The target was the mRNA interferase PemK from Streptosporangiales: MIAAIRRGSVFLVNDTVLTLPPNDGRQYHQQRHVVVMSGNLRNSDPNWPTVLVVPTSTQGKLATAYCVKLDKGVGNLPKSCWARATMPQPILKEDLRDRAGDLPLPYVDLIVNGMLNYMGLLD

The starting minibinder was: MLRRLEEILSSNPELAERFQDQFSWIFESLDEAAESIEADDEESRAHKEEIEENFDSFLDSLEKVRDRLNQ

In silico complex, binder last:
């Protein structure tokens, strides 16, 4: 692994490593960006093969209240998208592809709050 | 849902250990959220179903990880 993995790091992955709910069925060979949300203790451990990620989508602008809008350029993203904070998923570090950049901390905090709020941990 | 988790983890003891460290808090939080929703009206029922669907998606991804590590 030559790319740094930190909470808030943005990577490209193949859709096949994720399980996404159906939205229109056109996920053939598609890649998307994900945001690493796992803690840095294990993100930085070269002997630990897994991370927790939150997928992004450029579709579904009518996203739920828990999604976080990431404008183009945030985290070096090439297009505006939505972080789907309701859908954290485990994947392998080796499936993380082209590193785009890192989200500013306020965006990481918004995604954390979306995850916790969705699960009722902020009530 | 715990039964499916147990089936996934029993086939890879190292993954079970990693799951406990890195992922168990999310699994437990989603399970607790789904159980606490009374589903008394259409909105709360839809929310409970959404949590359950996303939980199933989490387990699907975890199963893919298990299969890859077992190779």
């Amino acid at each position: 692994m030559i790319a740094a993995i930190r909470r808030g790091s943005v990577f490209l992955v193949n859709d096949t490593v994720l399980t996404l709910p159906p939205n229109d069925g056109r996920q053939y060979h598609q890649q998307r960006h994900v945001v690493v949300m796992s803690g840095n203790l294990r993100n930085s451990d070269p002997n630990w093969p897994t991370v927790l990620v939150v997928p992004t989508s450029t579709q579904g602008k009518l996203a739920t209240a828990y999604c976080v809008k990431l404008d183009k350029g945030v985290g070096n993203l090439p297009k505006s998208c939505w972080a789907r904070a309701t859908m954290p998923q485990p994947i392998l570090k080796e499936d993380l592809r082209d590193r785009a950049g890192d989200l500013p901390l306020p965006y990481v905090d918004l995604i954390v709050n979306g995850m916790l709020n969705y699960m009722g941990l902020l009530d | 849902m715990l039964r499916r988790l147990e089936e996934i983890l029993s086939s890879n003891p190292e993954l079970a250990e990693r799951f406990q460290d890195q992922f168990s808090w999310i699994f437990e939080s989603l399970d607790e959220a789904a159980e606490s929703i009374e589903a008394d009206d259409e909105e709360s029922r839809a929310h409970k179903e959404e949590i359950e669907e996303n939980f199933d998606s989490f387990l699907d991804s975890l199963e893919k990880v298990r299969d890859r590590l077992n190779q």

Every structure and binding outcome here was predicted by computer, and none was measured.

Relative to the starting design, L69I made the predicted interaction with the target weaker. In the binder's third helix, L69 had rested against the target's L92, which isoleucine only grazed. Branching closer to the backbone may have cost it the necessary reach.

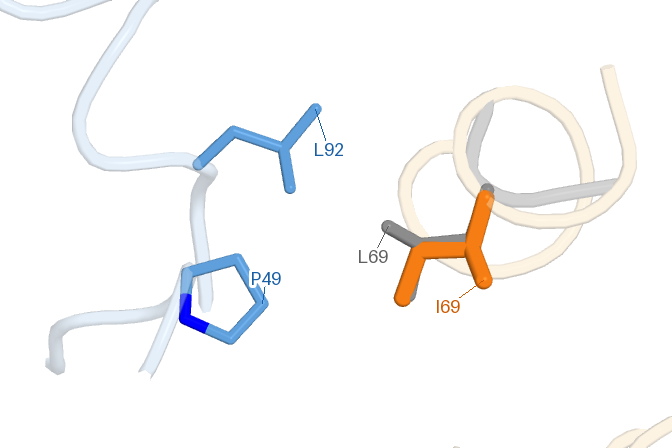
L69I near target residues P49 and L92, with the old side chain in gray, the new one in orange and the target's residues in blue. Dashes in these pictures mark polar contacts in a single prediction; the discussion ignores those that don't recur across predictions.

The mutant N54D+F58Y was a large predicted regression from the incumbent, still the starting design. In the third helix, N54 had hydrogen-bonded to the target's Y118 and T86 backbone, while F58 lay against its P90. The mutant could not be placed reliably, so neither edit could be singled out, although aspartate cannot donate a hydrogen bond as asparagine does.

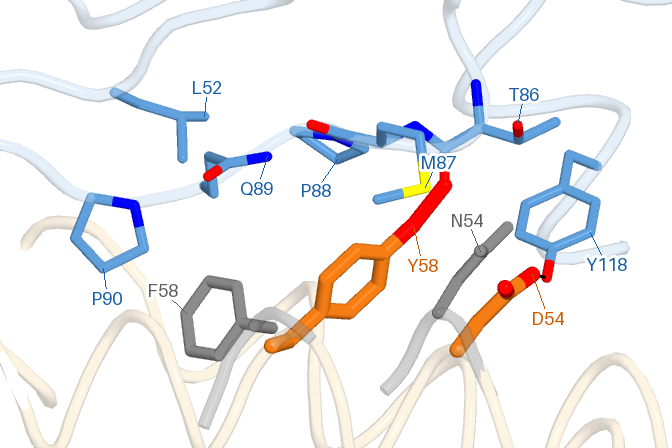
N54D+F58Y with target residues including T86, P90 and Y118.

Following D60N, the binder was predicted to bind about as strongly as before. Either side chain leaned from the third helix onto the target's T19, suggesting that the negative charge mattered little. The edit was not kept.

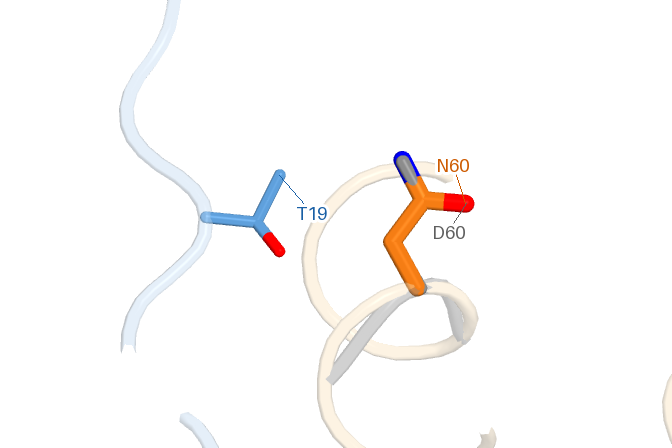
D60N beside the target's T19.

H47F was expected to leave affinity roughly intact. One ring replaced another in the third helix and still met the target's Y118. As in the previous mutant, the binder's K64 lost its hydrogen bond to target T19 at no evident cost. The incumbent stayed.

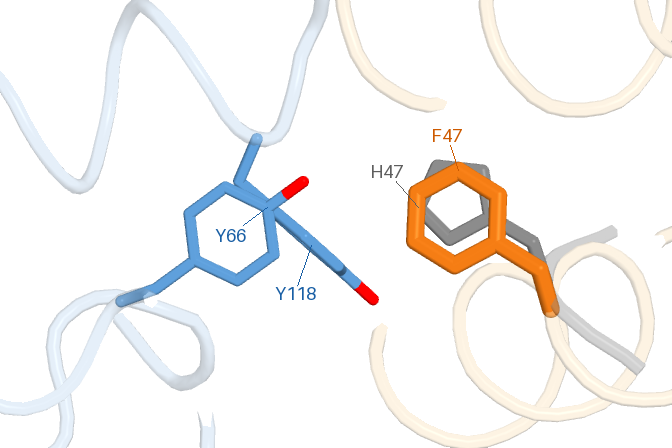
H47F with the target's Y66 and Y118.

With F23W, predicted binding deteriorated sharply. From the second helix, F23 had nestled among the target's strand residues T50, V51, L52 and P90. Tryptophan lost the V51 contact, suggesting that its larger ring fitted this patch poorly.

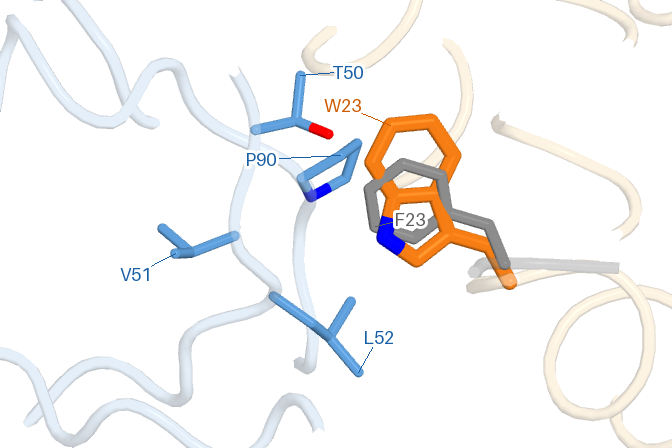
F23W among the target's T50, V51, L52 and P90.

R18V+L30R made the modelled interaction neither stronger nor weaker, and was not kept. In the second helix, valine gave up arginine's hydrogen bond to the target's N47 backbone but retained W48 and P49 and added T50. R30 lost leucine's hold on target Y118 and M119. A gain and a loss may have cancelled.

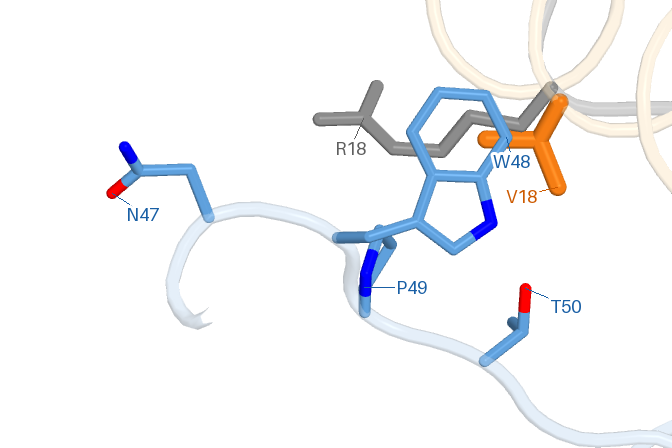
R18V with the target's N47, W48, P49 and T50.

S61N brought no real predicted change from the incumbent. Serine, in the third helix, had hydrogen-bonded to the target's T19 and Q89. Asparagine preserved those bonds, added another to the target's V17 backbone and touched its L18, while binder W25 lost target M119. The extra local contacts gave no net benefit, and serine stayed.

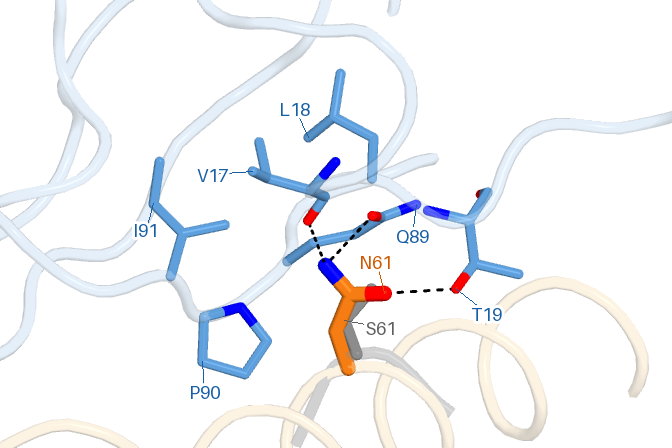
S61N with target residues including V17, L18, T19 and Q89.

Following R18I+D60T, the binder was predicted to bind far more strongly, and this mutant became the incumbent. Like valine earlier, I18 traded the bond to the target's N47 for a seat across W48, P49 and T50, while T60 kept aspartate's contact with target T19. A branched hydrocarbon plausibly suited the tryptophan and proline rings, but neither edit was tested alone, so the credit belonged to the pair.

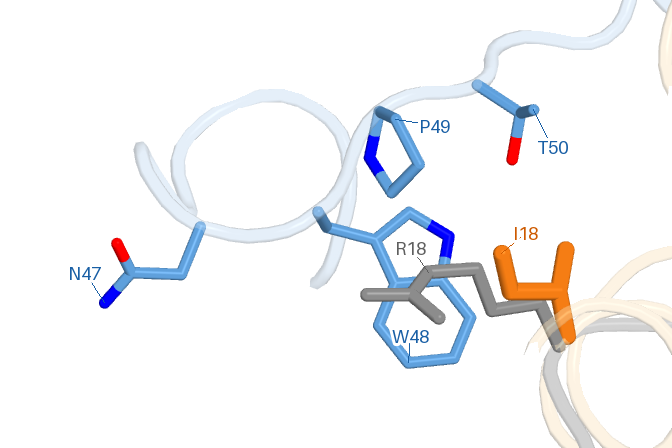
R18I with the target's N47, W48, P49 and T50.

Q22E+F23Y was expected to lower affinity relative to the new incumbent. In the second helix, Q22 had hydrogen-bonded to the target's W48 and to the side chain and backbone of T50. Of these bonds, glutamate kept only that to W48, probably because it lacks the amide's donor. Y23 bonded to target T50 but lost V51. Either edit could have been responsible.

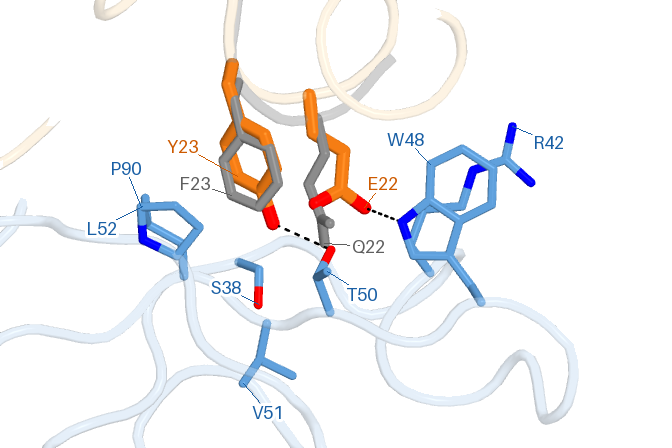
Q22E+F23Y with target residues including W48, T50 and V51.

When F23W was made in the incumbent carrying I18 and T60, predicted binding deteriorated greatly. Tryptophan again lost the target's V51, and this time binder I18 and Q22 also let go of target T50. The bulkier ring seemed to disturb its neighbours too.

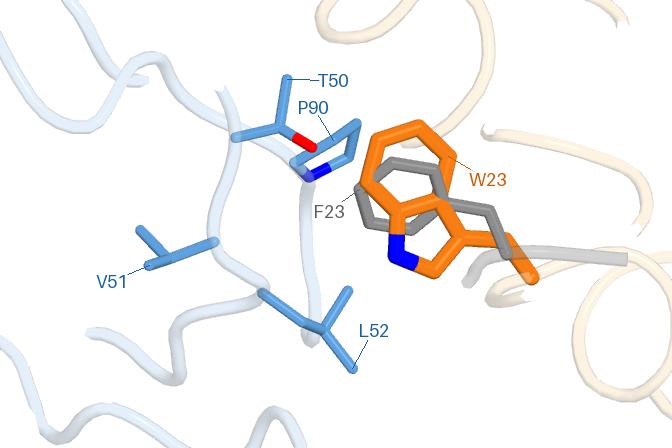
F23W beside the target's T50, V51, L52 and P90.

S61K made the computed interaction far weaker. Lysine replaced serine's hydrogen bonds to the target's T19 and Q89 with bonds to its V17 and P90 backbones. Nearby, binder L62 lost target P90, and binder K64 lost its bonds to L18 and T19. A long, charged chain may have crowded a site that had tolerated asparagine.

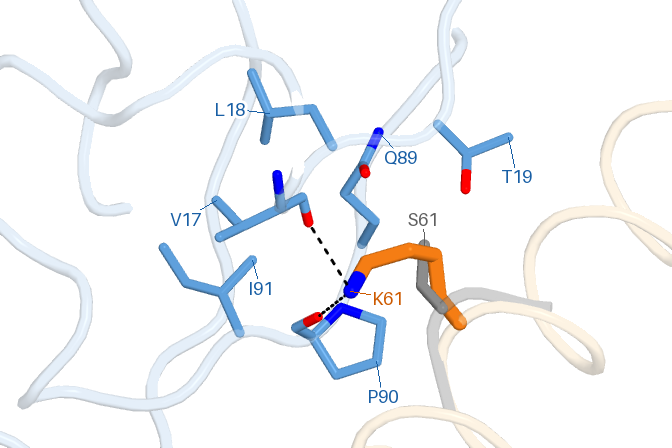
S61K with target residues including V17, T19, Q89 and P90.

D21N+T60N was a predicted regression from the incumbent. In the second helix, D21 had formed a salt bridge with the target's R42, which asparagine reduced to a hydrogen bond. N60 still touched target T19. The lost charge pairing was a likely cause, although removing threonine could also have contributed.

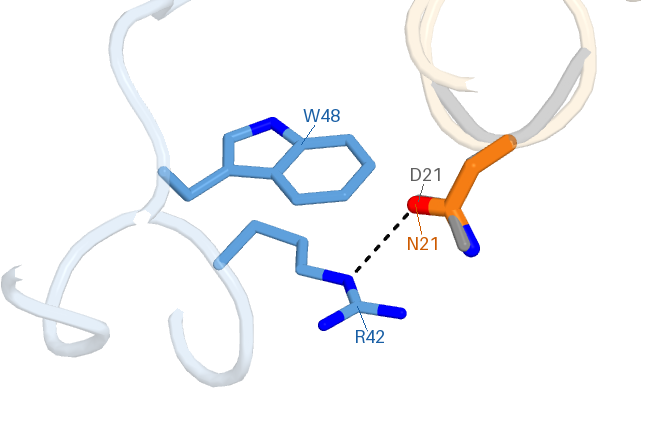
D21N with the target's R42 and W48.

Following W25F+I26W, the binder was predicted to bind more weakly. In the second helix, W25 had only brushed the target, whereas F25 met its L121. W26 reached target M115 and M119 but abandoned isoleucine's contacts with L52 and P88. The new hydrophobic contacts apparently did not make up for the old ones.

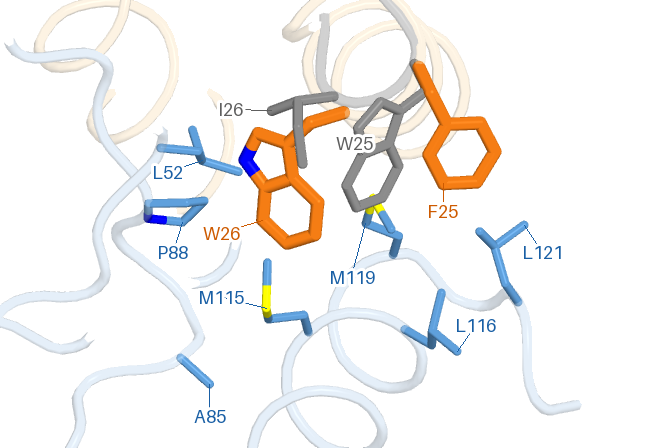
W25F+I26W with target residues including L52, P88, M115, M119 and L121.

A33M+H47I was expected to reduce affinity. Methionine, in the second helix, kept alanine's contact with the target's M119 and added Y118. However, I47 found no stable partner where histidine had met target Y66 and Y118. Since phenylalanine had been tolerated there, those tyrosines may prefer a ring, though the paired edits left this uncertain.

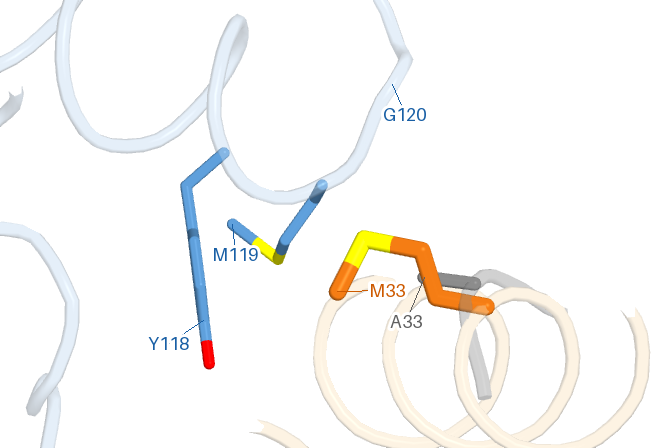
A33M with the target's Y118, M119 and G120.

With I51N+L69M, both in the third helix, modelled binding deteriorated markedly. N51 still touched the target's Y118, hydrogen-bonding through its side chain where isoleucine had used its backbone. Position 69 stayed at the fringe, near target L92. Putting a polar amide against the tyrosine ring may have been costly, and binder I26 and A33 also lost target P88 and M119, respectively.

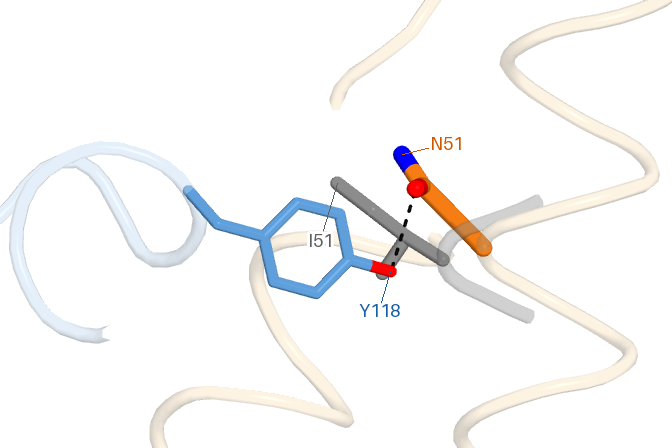
I51N beside the target's Y118.

S57N+S61L made the predicted interaction much weaker. In the third helix, N57 kept serine's contact with the target's T19. L61 pressed against target L18, T19, Q89 and P90 but could not replace serine's hydrogen bonds. Together with the lysine and asparagine mutants, this suggested that position 61 needed a compact polar side chain.

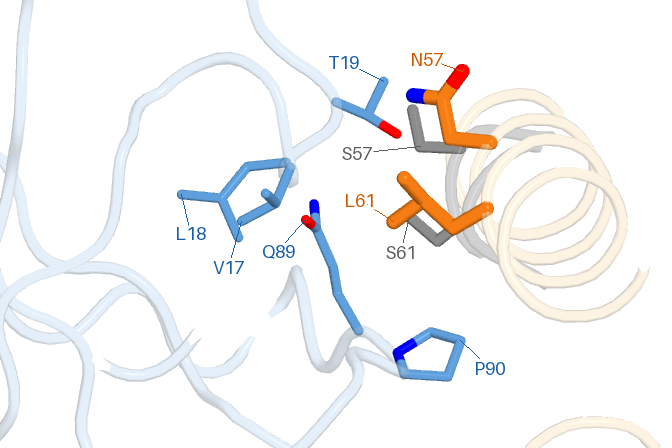
S57N+S61L with target residues including L18, T19, Q89 and P90.

E14N+F23K was a major predicted regression. In the second helix, E14 had only skimmed the target's P49, whereas F23 had occupied the patch around its V51, L52 and P90. No reliable placement emerged for the mutant, so charge on that greasy surface was a plausible explanation without new contacts to confirm it.

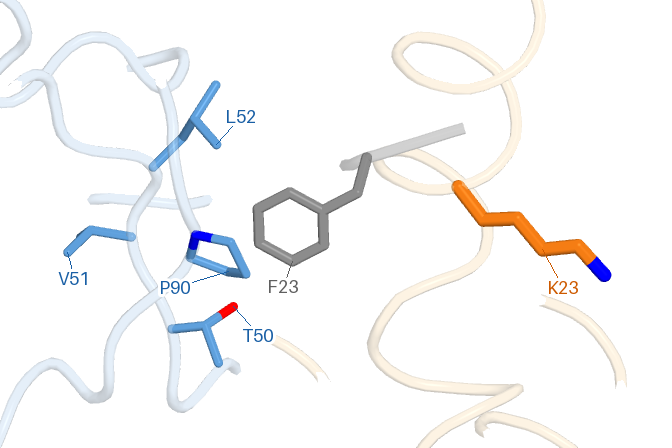
F23K with the target's T50, V51, L52 and P90.

Following S29G, the binder was predicted to bind more strongly, and the edit joined the incumbent. Serine had sat against the target's M119, which glycine hardly reached. Along the same second helix, D21, W25 and L30 gained close contact with target R42, M115 and Y118, respectively. Glycine usually destabilizes helices, but removing the side chain may have let this one settle closer.

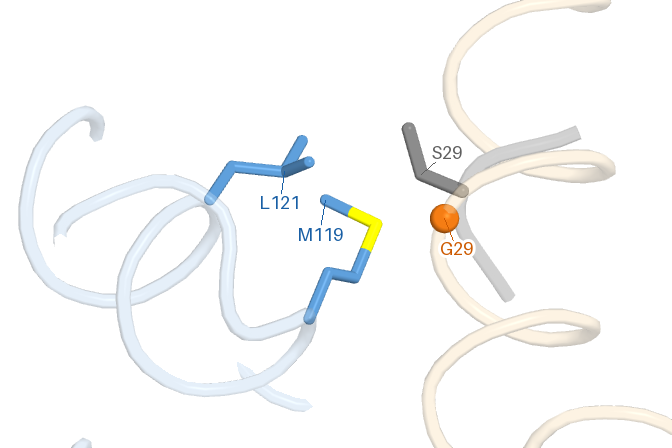
S29G with the target's M119 and L121.

D21W+I26Y was expected to lower affinity substantially from that incumbent. W21 retained the target's W48 but forfeited the salt bridge to R42. Y26 left target L52, kept P88, and gained M119 and a hydrogen bond to the T86 backbone. Both losses echoed earlier mutants, although neither position had been edited alone.

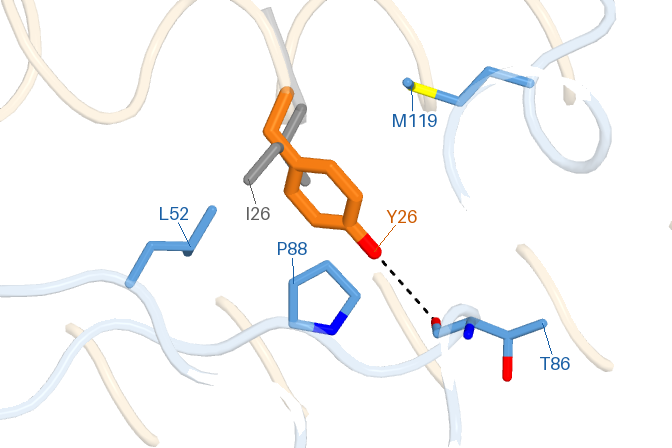
I26Y with the target's L52, T86, P88 and M119.

The best design overall carried R18I+S29G+D60T and was predicted to bind far more strongly than the start, with a confidently modelled interface. Its sequence was: MLRRLEEILSSNPELAEIFQDQFSWIFEGLDEAAESIEADDEESRAHKEEIEENFDSFLTSLEKVRDRLNQ

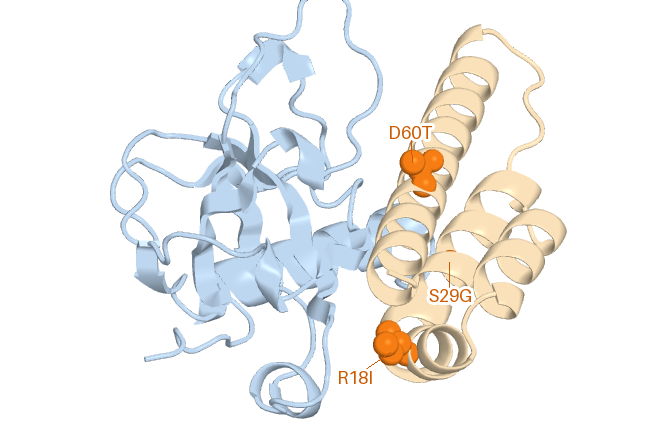
The final complex, with the target in pale blue, the binder in pale orange and the side chains changed by R18I+S29G+D60T as orange spheres.

The predictions favored a binder whose second helix brought closely fitted hydrophobic side chains to PemK. That meant phenylalanine at 23 against the target's T50, V51, L52 and P90 and, on the evidence of paired edits, isoleucine at 18 over W48 and P49 and at 26 against L52 and P88. Glycine was preferred to serine at 29. The favored designs also kept an acid at 21 for the target's R42 and an amide at 22 for its W48 and T50.

On the third helix, the predictions favored a compact polar residue at 61, serine or asparagine, for the target's T19 and Q89, and leucine over isoleucine at 69. Less directly, they supported threonine at 60 beside target T19, and a ring at 47, isoleucine at 51 and asparagine at 54 around target Y118, with phenylalanine at 58 on P90. They argued against enlarging F23 or putting a long or greasy chain at 61 and, more tentatively, against breaking the salt bridge to R42 or making hydrophobic contacts polar.